User: The target is a DUF427 domain-containing protein from Gammaproteobacteria, and the binder is a nanobody.

Target sequence: MAAKRDDRIHLEAAPVRVRVSAGEVLLADSRDAITLHERGYPTRWYLPHADIAPDRLNPSTTRTHCPHKGEAQYYHLQLPGGETLEDAAWAYRQPIEAVAAIAGRVAFDHPQLRLHVESA

Starting nanobody: EVQLVESGGGLVQPGRSLTLSCAASGFTVSLYPMGWYRQAPGKQRELVAAIAGGGTEYADSVKGRFTISRDNAKNSIYLQMNSLRPEDTALYYCARGKDHLFAGPAVWGQGTQVTVSS

Modelled complex:
């Protein structure tokens, strides 16, 4: 059975350290990310929720459906000083089987965020 | 320093054409879902057209009249708008999607106004 051979998406647990920051504020620091490669999309790192700074993720009402991953729930990121980065993060809580490994993990994208990815 | 700068809007008569342009910087357009939204006065912002990977998607109200395209060498996307109608009047935004084929959250430009009136 070739269930892991979806030509569109590949997952790997590469030994990398992923840090997510906004300016000087460190929002996440993980050595346990799952790397997701998707055709036509940038590489995404899905981090365990435990590796994200507490009280920074506020649930958004935004939901999207991806036929290859499932339904995404989005989060606003709260910065010190009161700034909110709208829909800056998302998670697939019940992803489809082909990408089950990213369940409950969080990915990030916002113009004010920087992701630093380095070999661990 | 992701930026999206729209241009090409204006005042046109019904039945005419316009081409909108969106120049992107800070990222490579071919690696992201890209598209156009519009917002008419008093209305919610709505999807017009999206392009990602090898596919495109259009709102039903513009199918057959509007065409989205991408020029990777200029790091730009375009919206060719033909057979314009008064109901196409709106502020048109270029958008870069995040984790979905355009129908979700995006990074937005400032918008370019299109007004279709006699």

Where is the binding site?

Model: It spans target strand residues such as R44, K69, W90 and D109, and loop residues including G40, Y41, P42, D87 and Y92. Numbering is sequential along each chain, not by an antibody scheme. All structures and outcomes here are computed, with no measurements behind them.

User: Call the best design so far the template. What's the binder change L31S likely to do to binding?

Model: Likely enhance it, so this mutant becomes the template. In CDR1, leucine and serine both only graze target G40, Y41 and P42, so the contacts don't explain the predicted gain. A small polar residue may suit a spot that offers leucine little burial.

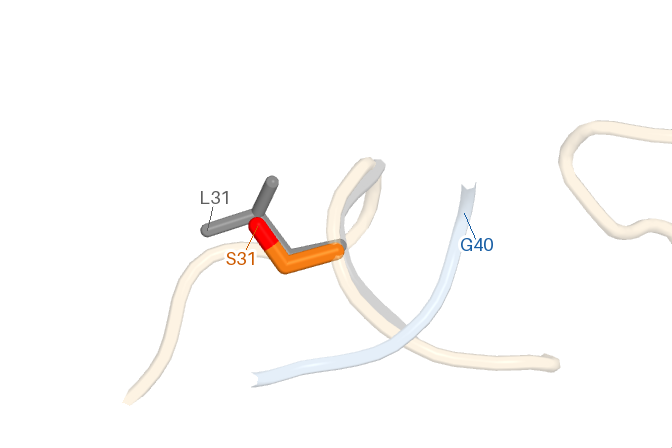
L31S beside target G40, with the old side chain gray, the new one orange and the target blue. These views use one predicted model apiece and draw its polar contacts as dashes; the description keeps to bonds found in a majority of the models.

User: Does R96Q make the binder less effective?

Model: Yes, it is predicted to be less effective. R96 in CDR3 forms a salt bridge with target D109, whereas the mutant has no reliable pose. Glutamine is polar but neutral, so it probably cannot replace that charge pairing.

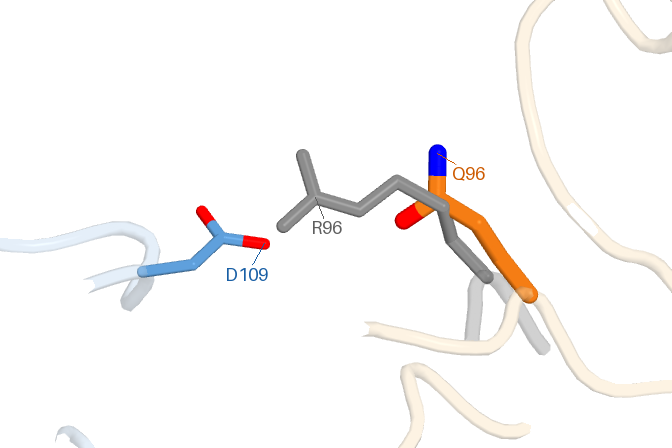
R96Q with target D109.

User: Is the D99L version a better binder than the template?

Model: No, it is predicted to be far poorer. D99 in CDR3 forms salt bridges with target R44 and K69, and both rests against and hydrogen-bonds to W90 and Y92. Leucine can supply none of those polar interactions, which may be why the mutant cannot be placed with confidence.

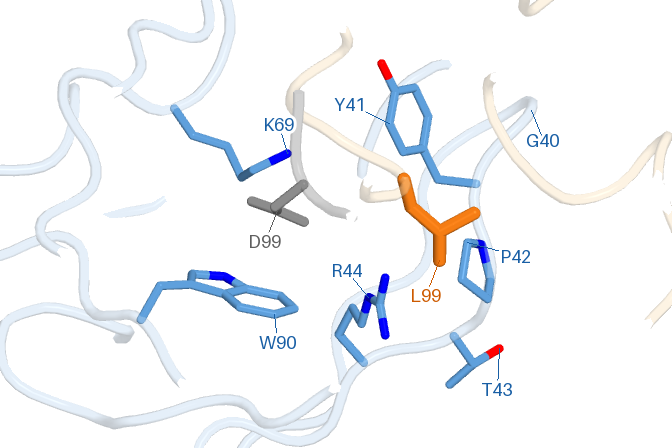
D99L laid onto the earlier pose, near target R44, K69 and W90.

User: Say we put G104P into the binder. Gain, loss or no real change?

Model: A large predicted gain, and it joins L31S in the template. This CDR3 glycine brushes target T64, while proline brushes T62 and D87. Elsewhere, binder Y32 gains a backbone hydrogen bond with target G40, and binder A52 settles against target Y41. Binder K98 trades a hydrogen bond to the backbone of target D109 for one to E86, and binder P105 leaves target T62 and Y74. Proline touches little itself, so it may help by stiffening the loop in a favorable shape.

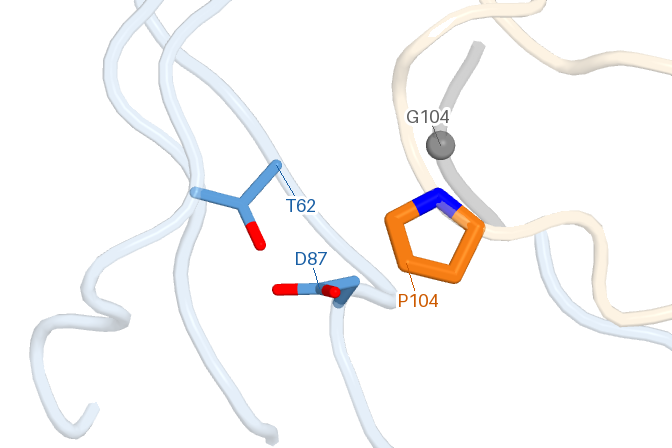
G104P near target T62 and D87, with the old binder laid onto the new pose.

User: What is the expected binding outcome of R96L?

Model: Probably greatly diminished binding. Leucine cannot form arginine's salt bridge to target D109, and no dependable pose emerges. A hydrophobic group seems a poor partner for that carboxylate.

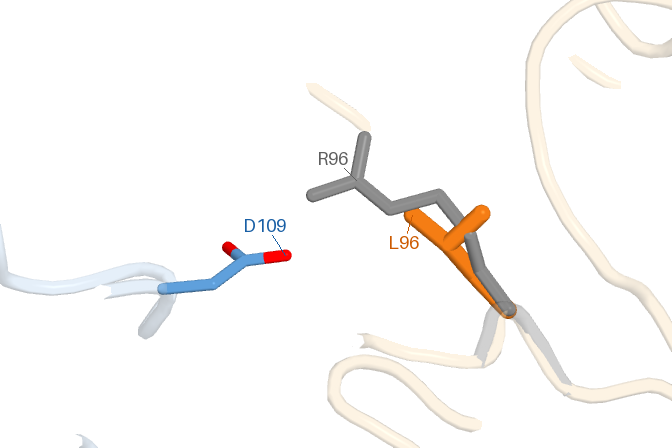
R96L laid onto the earlier pose, beside target D109.

User: What's A52L likely to do to binding?

Model: Likely diminish it. Both residues lie against target Y41 from CDR2, and binder D99 even gains a backbone hydrogen bond to that tyrosine. The contacts leave the predicted loss unexplained, though leucine may be too bulky here.

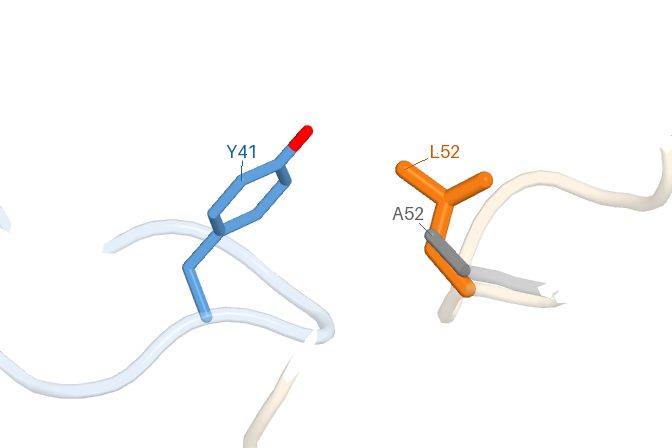
A52L with target Y41.

User: Does K98G render the binder less effective?

Model: Yes, according to the prediction. K98 in CDR3 lies along target W90 and D109, hydrogen-bonds to the backbone of E86 and D87, and uses its own backbone to bond to R44. Glycine only skims target Y41 and R44. Binder D99 and H100 pick up hydrogen bonds to target Y46 and T64, respectively, but these apparently don't compensate.

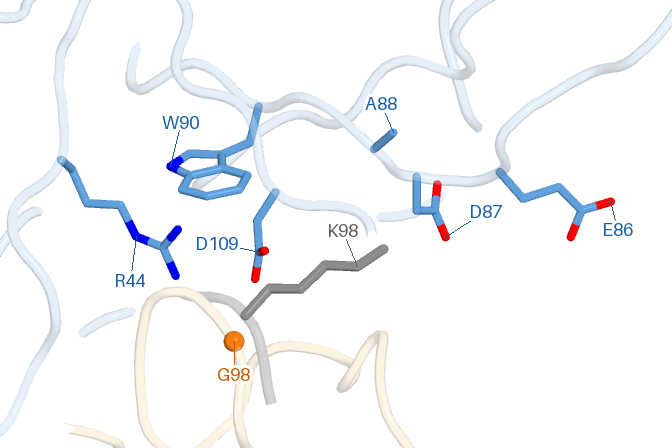
K98G among target R44, E86, D87, W90 and D109.

User: Is the D99I mutant a better binder than the template?

Model: No, it is modelled as much poorer, with no trustworthy pose. In this template, D99 pairs with target K69, hydrogen-bonds to Y92 and nestles against W90 and Y92. Isoleucine removes a negative charge near target E38, but losing the polar interactions probably outweighs any relief from repulsion.

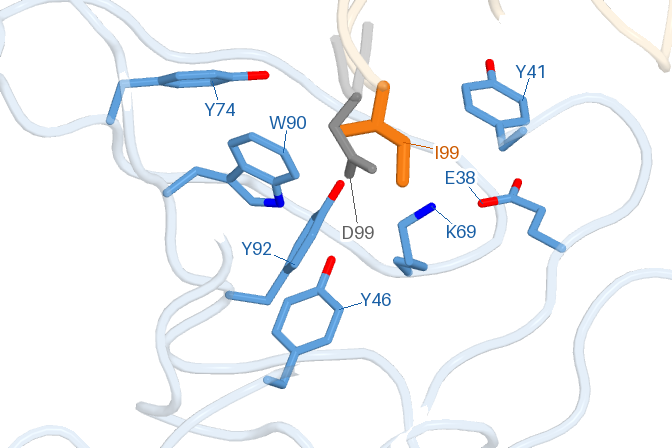
D99I laid onto the earlier pose, near target E38, K69, W90 and Y92.

User: Say we make K98R. Gain, loss or no real change?

Model: A predicted loss, although the charge is preserved. Arginine keeps the links to target R44, D87 and W90, but hydrogen-bonds to the backbone of D109 instead of E86. Nearby packing shifts too, with binder H100 moving from target T64 to H65 and binder A103 leaving target Y74. Lysine's slimmer tip may fit better.

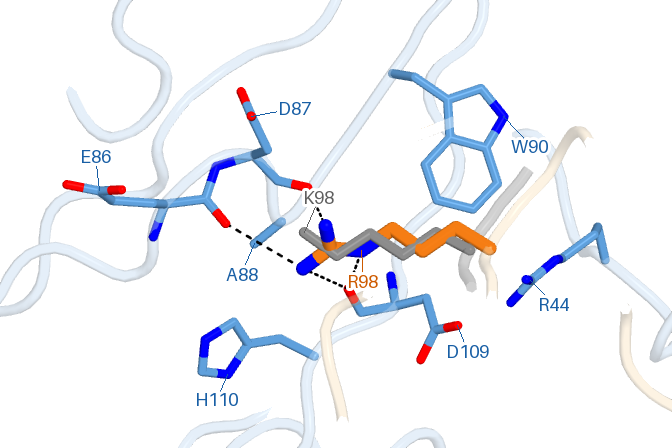
K98R among target R44, E86, D87, W90 and D109.

User: What is the expected outcome of Y32F?

Model: Probably diminished binding. Either CDR1 ring rests on target P42, but the mutant loses the backbone-to-backbone hydrogen bond with target G40. That bond doesn't involve tyrosine's hydroxyl, so the effect is presumably indirect, perhaps through loop positioning.

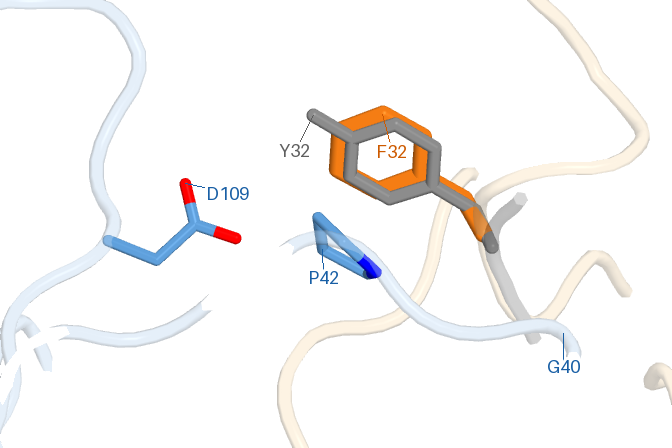
Y32F with target G40, P42 and D109.

User: What's G97A likely to do to binding?

Model: It is predicted to weaken it. This CDR3 glycine lightly touches target D109, while alanine makes no lasting contact. Some neighbors gain interactions, but binder K98 loses its bond to target E86 and binder A103 comes off target Y74. The loop may need glycine's flexibility or small size between R96 and K98.

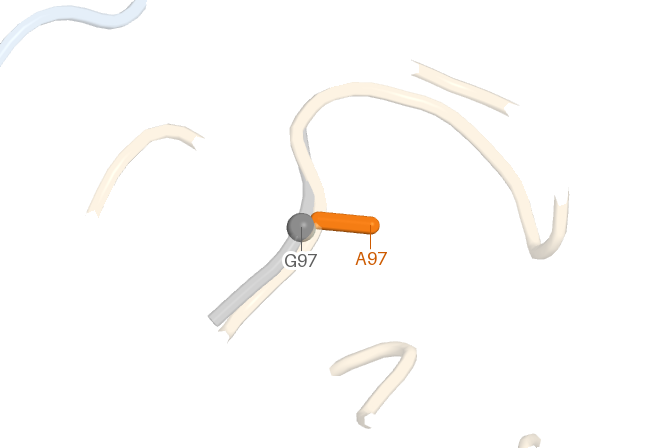
G97A, with no target residue close enough to draw.

User: Does D99W make the binder less effective?

Model: Yes, far less effective in the prediction, and its placement is uncertain. Aspartate's salt bridge to target K69 and hydrogen bond to Y92 appear to matter more than anything a large ring could offer the aromatic residues nearby.

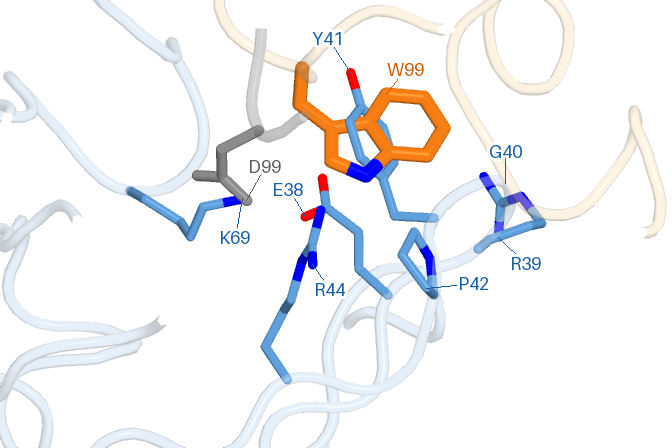
D99W laid onto the earlier pose, near target E38, Y41, R44 and K69.

User: Is the K98Y version a better binder than the template?

Model: No, it is expected to be far poorer, and it has no convincing pose. A rigid, neutral ring probably cannot imitate lysine, which runs past target W90 and D109 and reaches the backbone of E86 and D87.

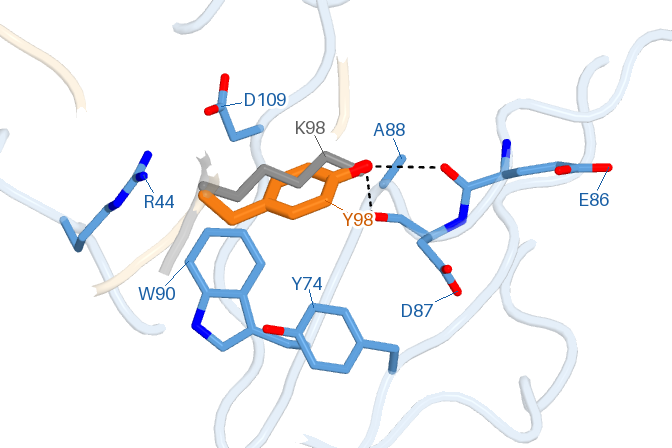
K98Y among target Y74, E86, D87, W90 and D109.

User: Say we introduce S31Y/G97K. Gain, loss or no real change?

Model: A computed loss. In this template S31 shares a backbone hydrogen bond with target Y41, whereas tyrosine only grazes that loop. Lysine at 97 gives up glycine's light touch on target D109 and finds no steady partner. The bonds from binder Y32 to target G40 and binder K98 to target E86 also go, despite new contacts at target T64 and Y74. Neither change can be blamed alone.

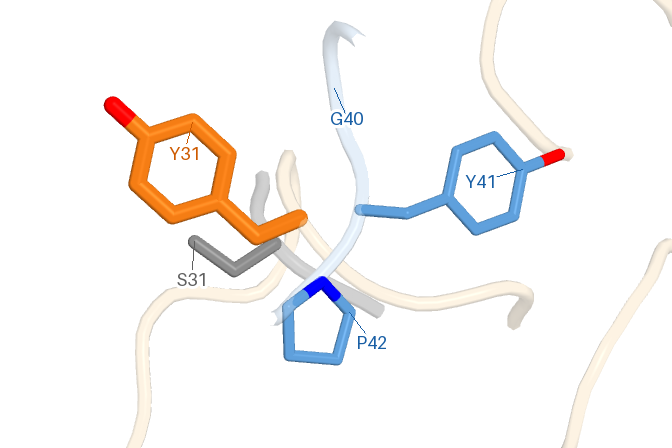
The S31Y change with target G40, Y41 and P42.

User: What is the expected binding outcome of R96V?

Model: Probably much weaker binding. Valine is short and uncharged, so it cannot keep arginine's salt bridge to target D109, and the mutant's position on the target is unresolved. Glutamine and leucine also fall short here, which suggests that the charge pairing is what matters.

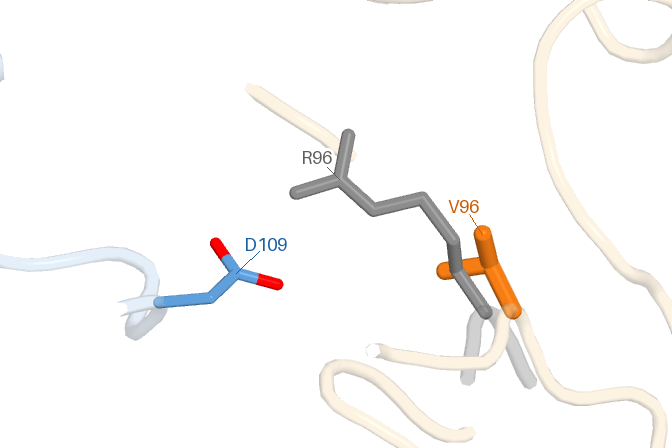
R96V with target D109.

User: What's H100S/F102T likely to do to binding?

Model: It is predicted to enhance it, so both CDR3 changes enter the template. Serine stays against target T64 but lacks histidine's hydrogen bond to the backbone of target H65. At 102, phenylalanine and threonine alike scarcely reach T64. The contacts don't account for the gain, and neither change is tested alone, though smaller polar residues may suit this stretch.

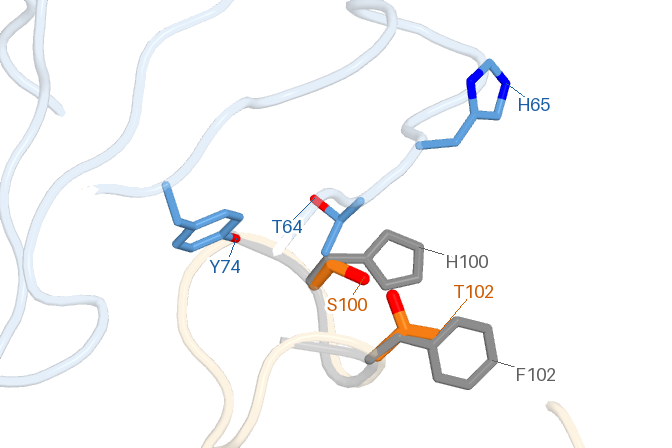
H100S/F102T with target T64, H65 and Y74.

User: Which design comes out best overall?

Model: The one carrying L31S/H100S/F102T/G104P. It is predicted to bind far better than the start, with a confidently modelled interface.

Its sequence: EVQLVESGGGLVQPGRSLTLSCAASGFTVSSYPMGWYRQAPGKQRELVAAIAGGGTEYADSVKGRFTISRDNAKNSIYLQMNSLRPEDTALYYCARGKDSLTAPPAVWGQGTQVTVSS

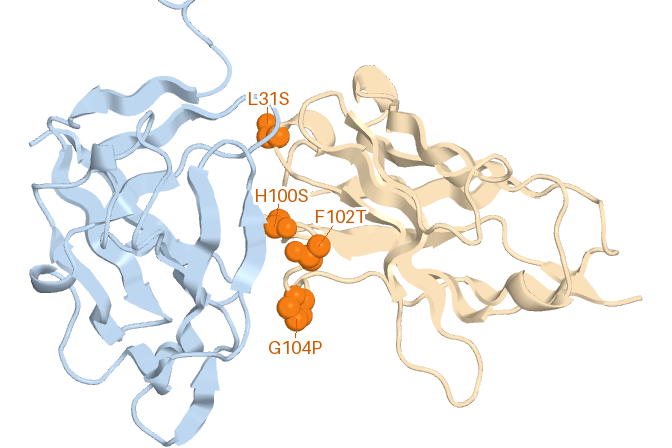
The whole final complex, with the target pale blue, the binder pale orange and side chains that differ from the start as orange spheres.

User: What does this target want from a binder?

Model: The predictions favor a charged CDR3 core: arginine at 96 to pair with target D109, lysine at 98 to lie along target W90 and reach the E86 and D87 backbone, and aspartate at 99 to engage target R44, K69, W90 and Y92. Around that core, binder Y32, P33 and A52 hold the target loop from G40 to P42, while binder A103 meets target Y74 and binder A106 and V107 cover target P111.

They also favor proline at 104 and glycine at 97, probably for loop shape, along with serine at 31 and the S100/T102 pair. They disfavor leucine at 52 and even the conservative changes K98R and Y32F. Above all, they argue against replacing the charged residues at 96, 98 and 99 with hydrophobic or aromatic side chains.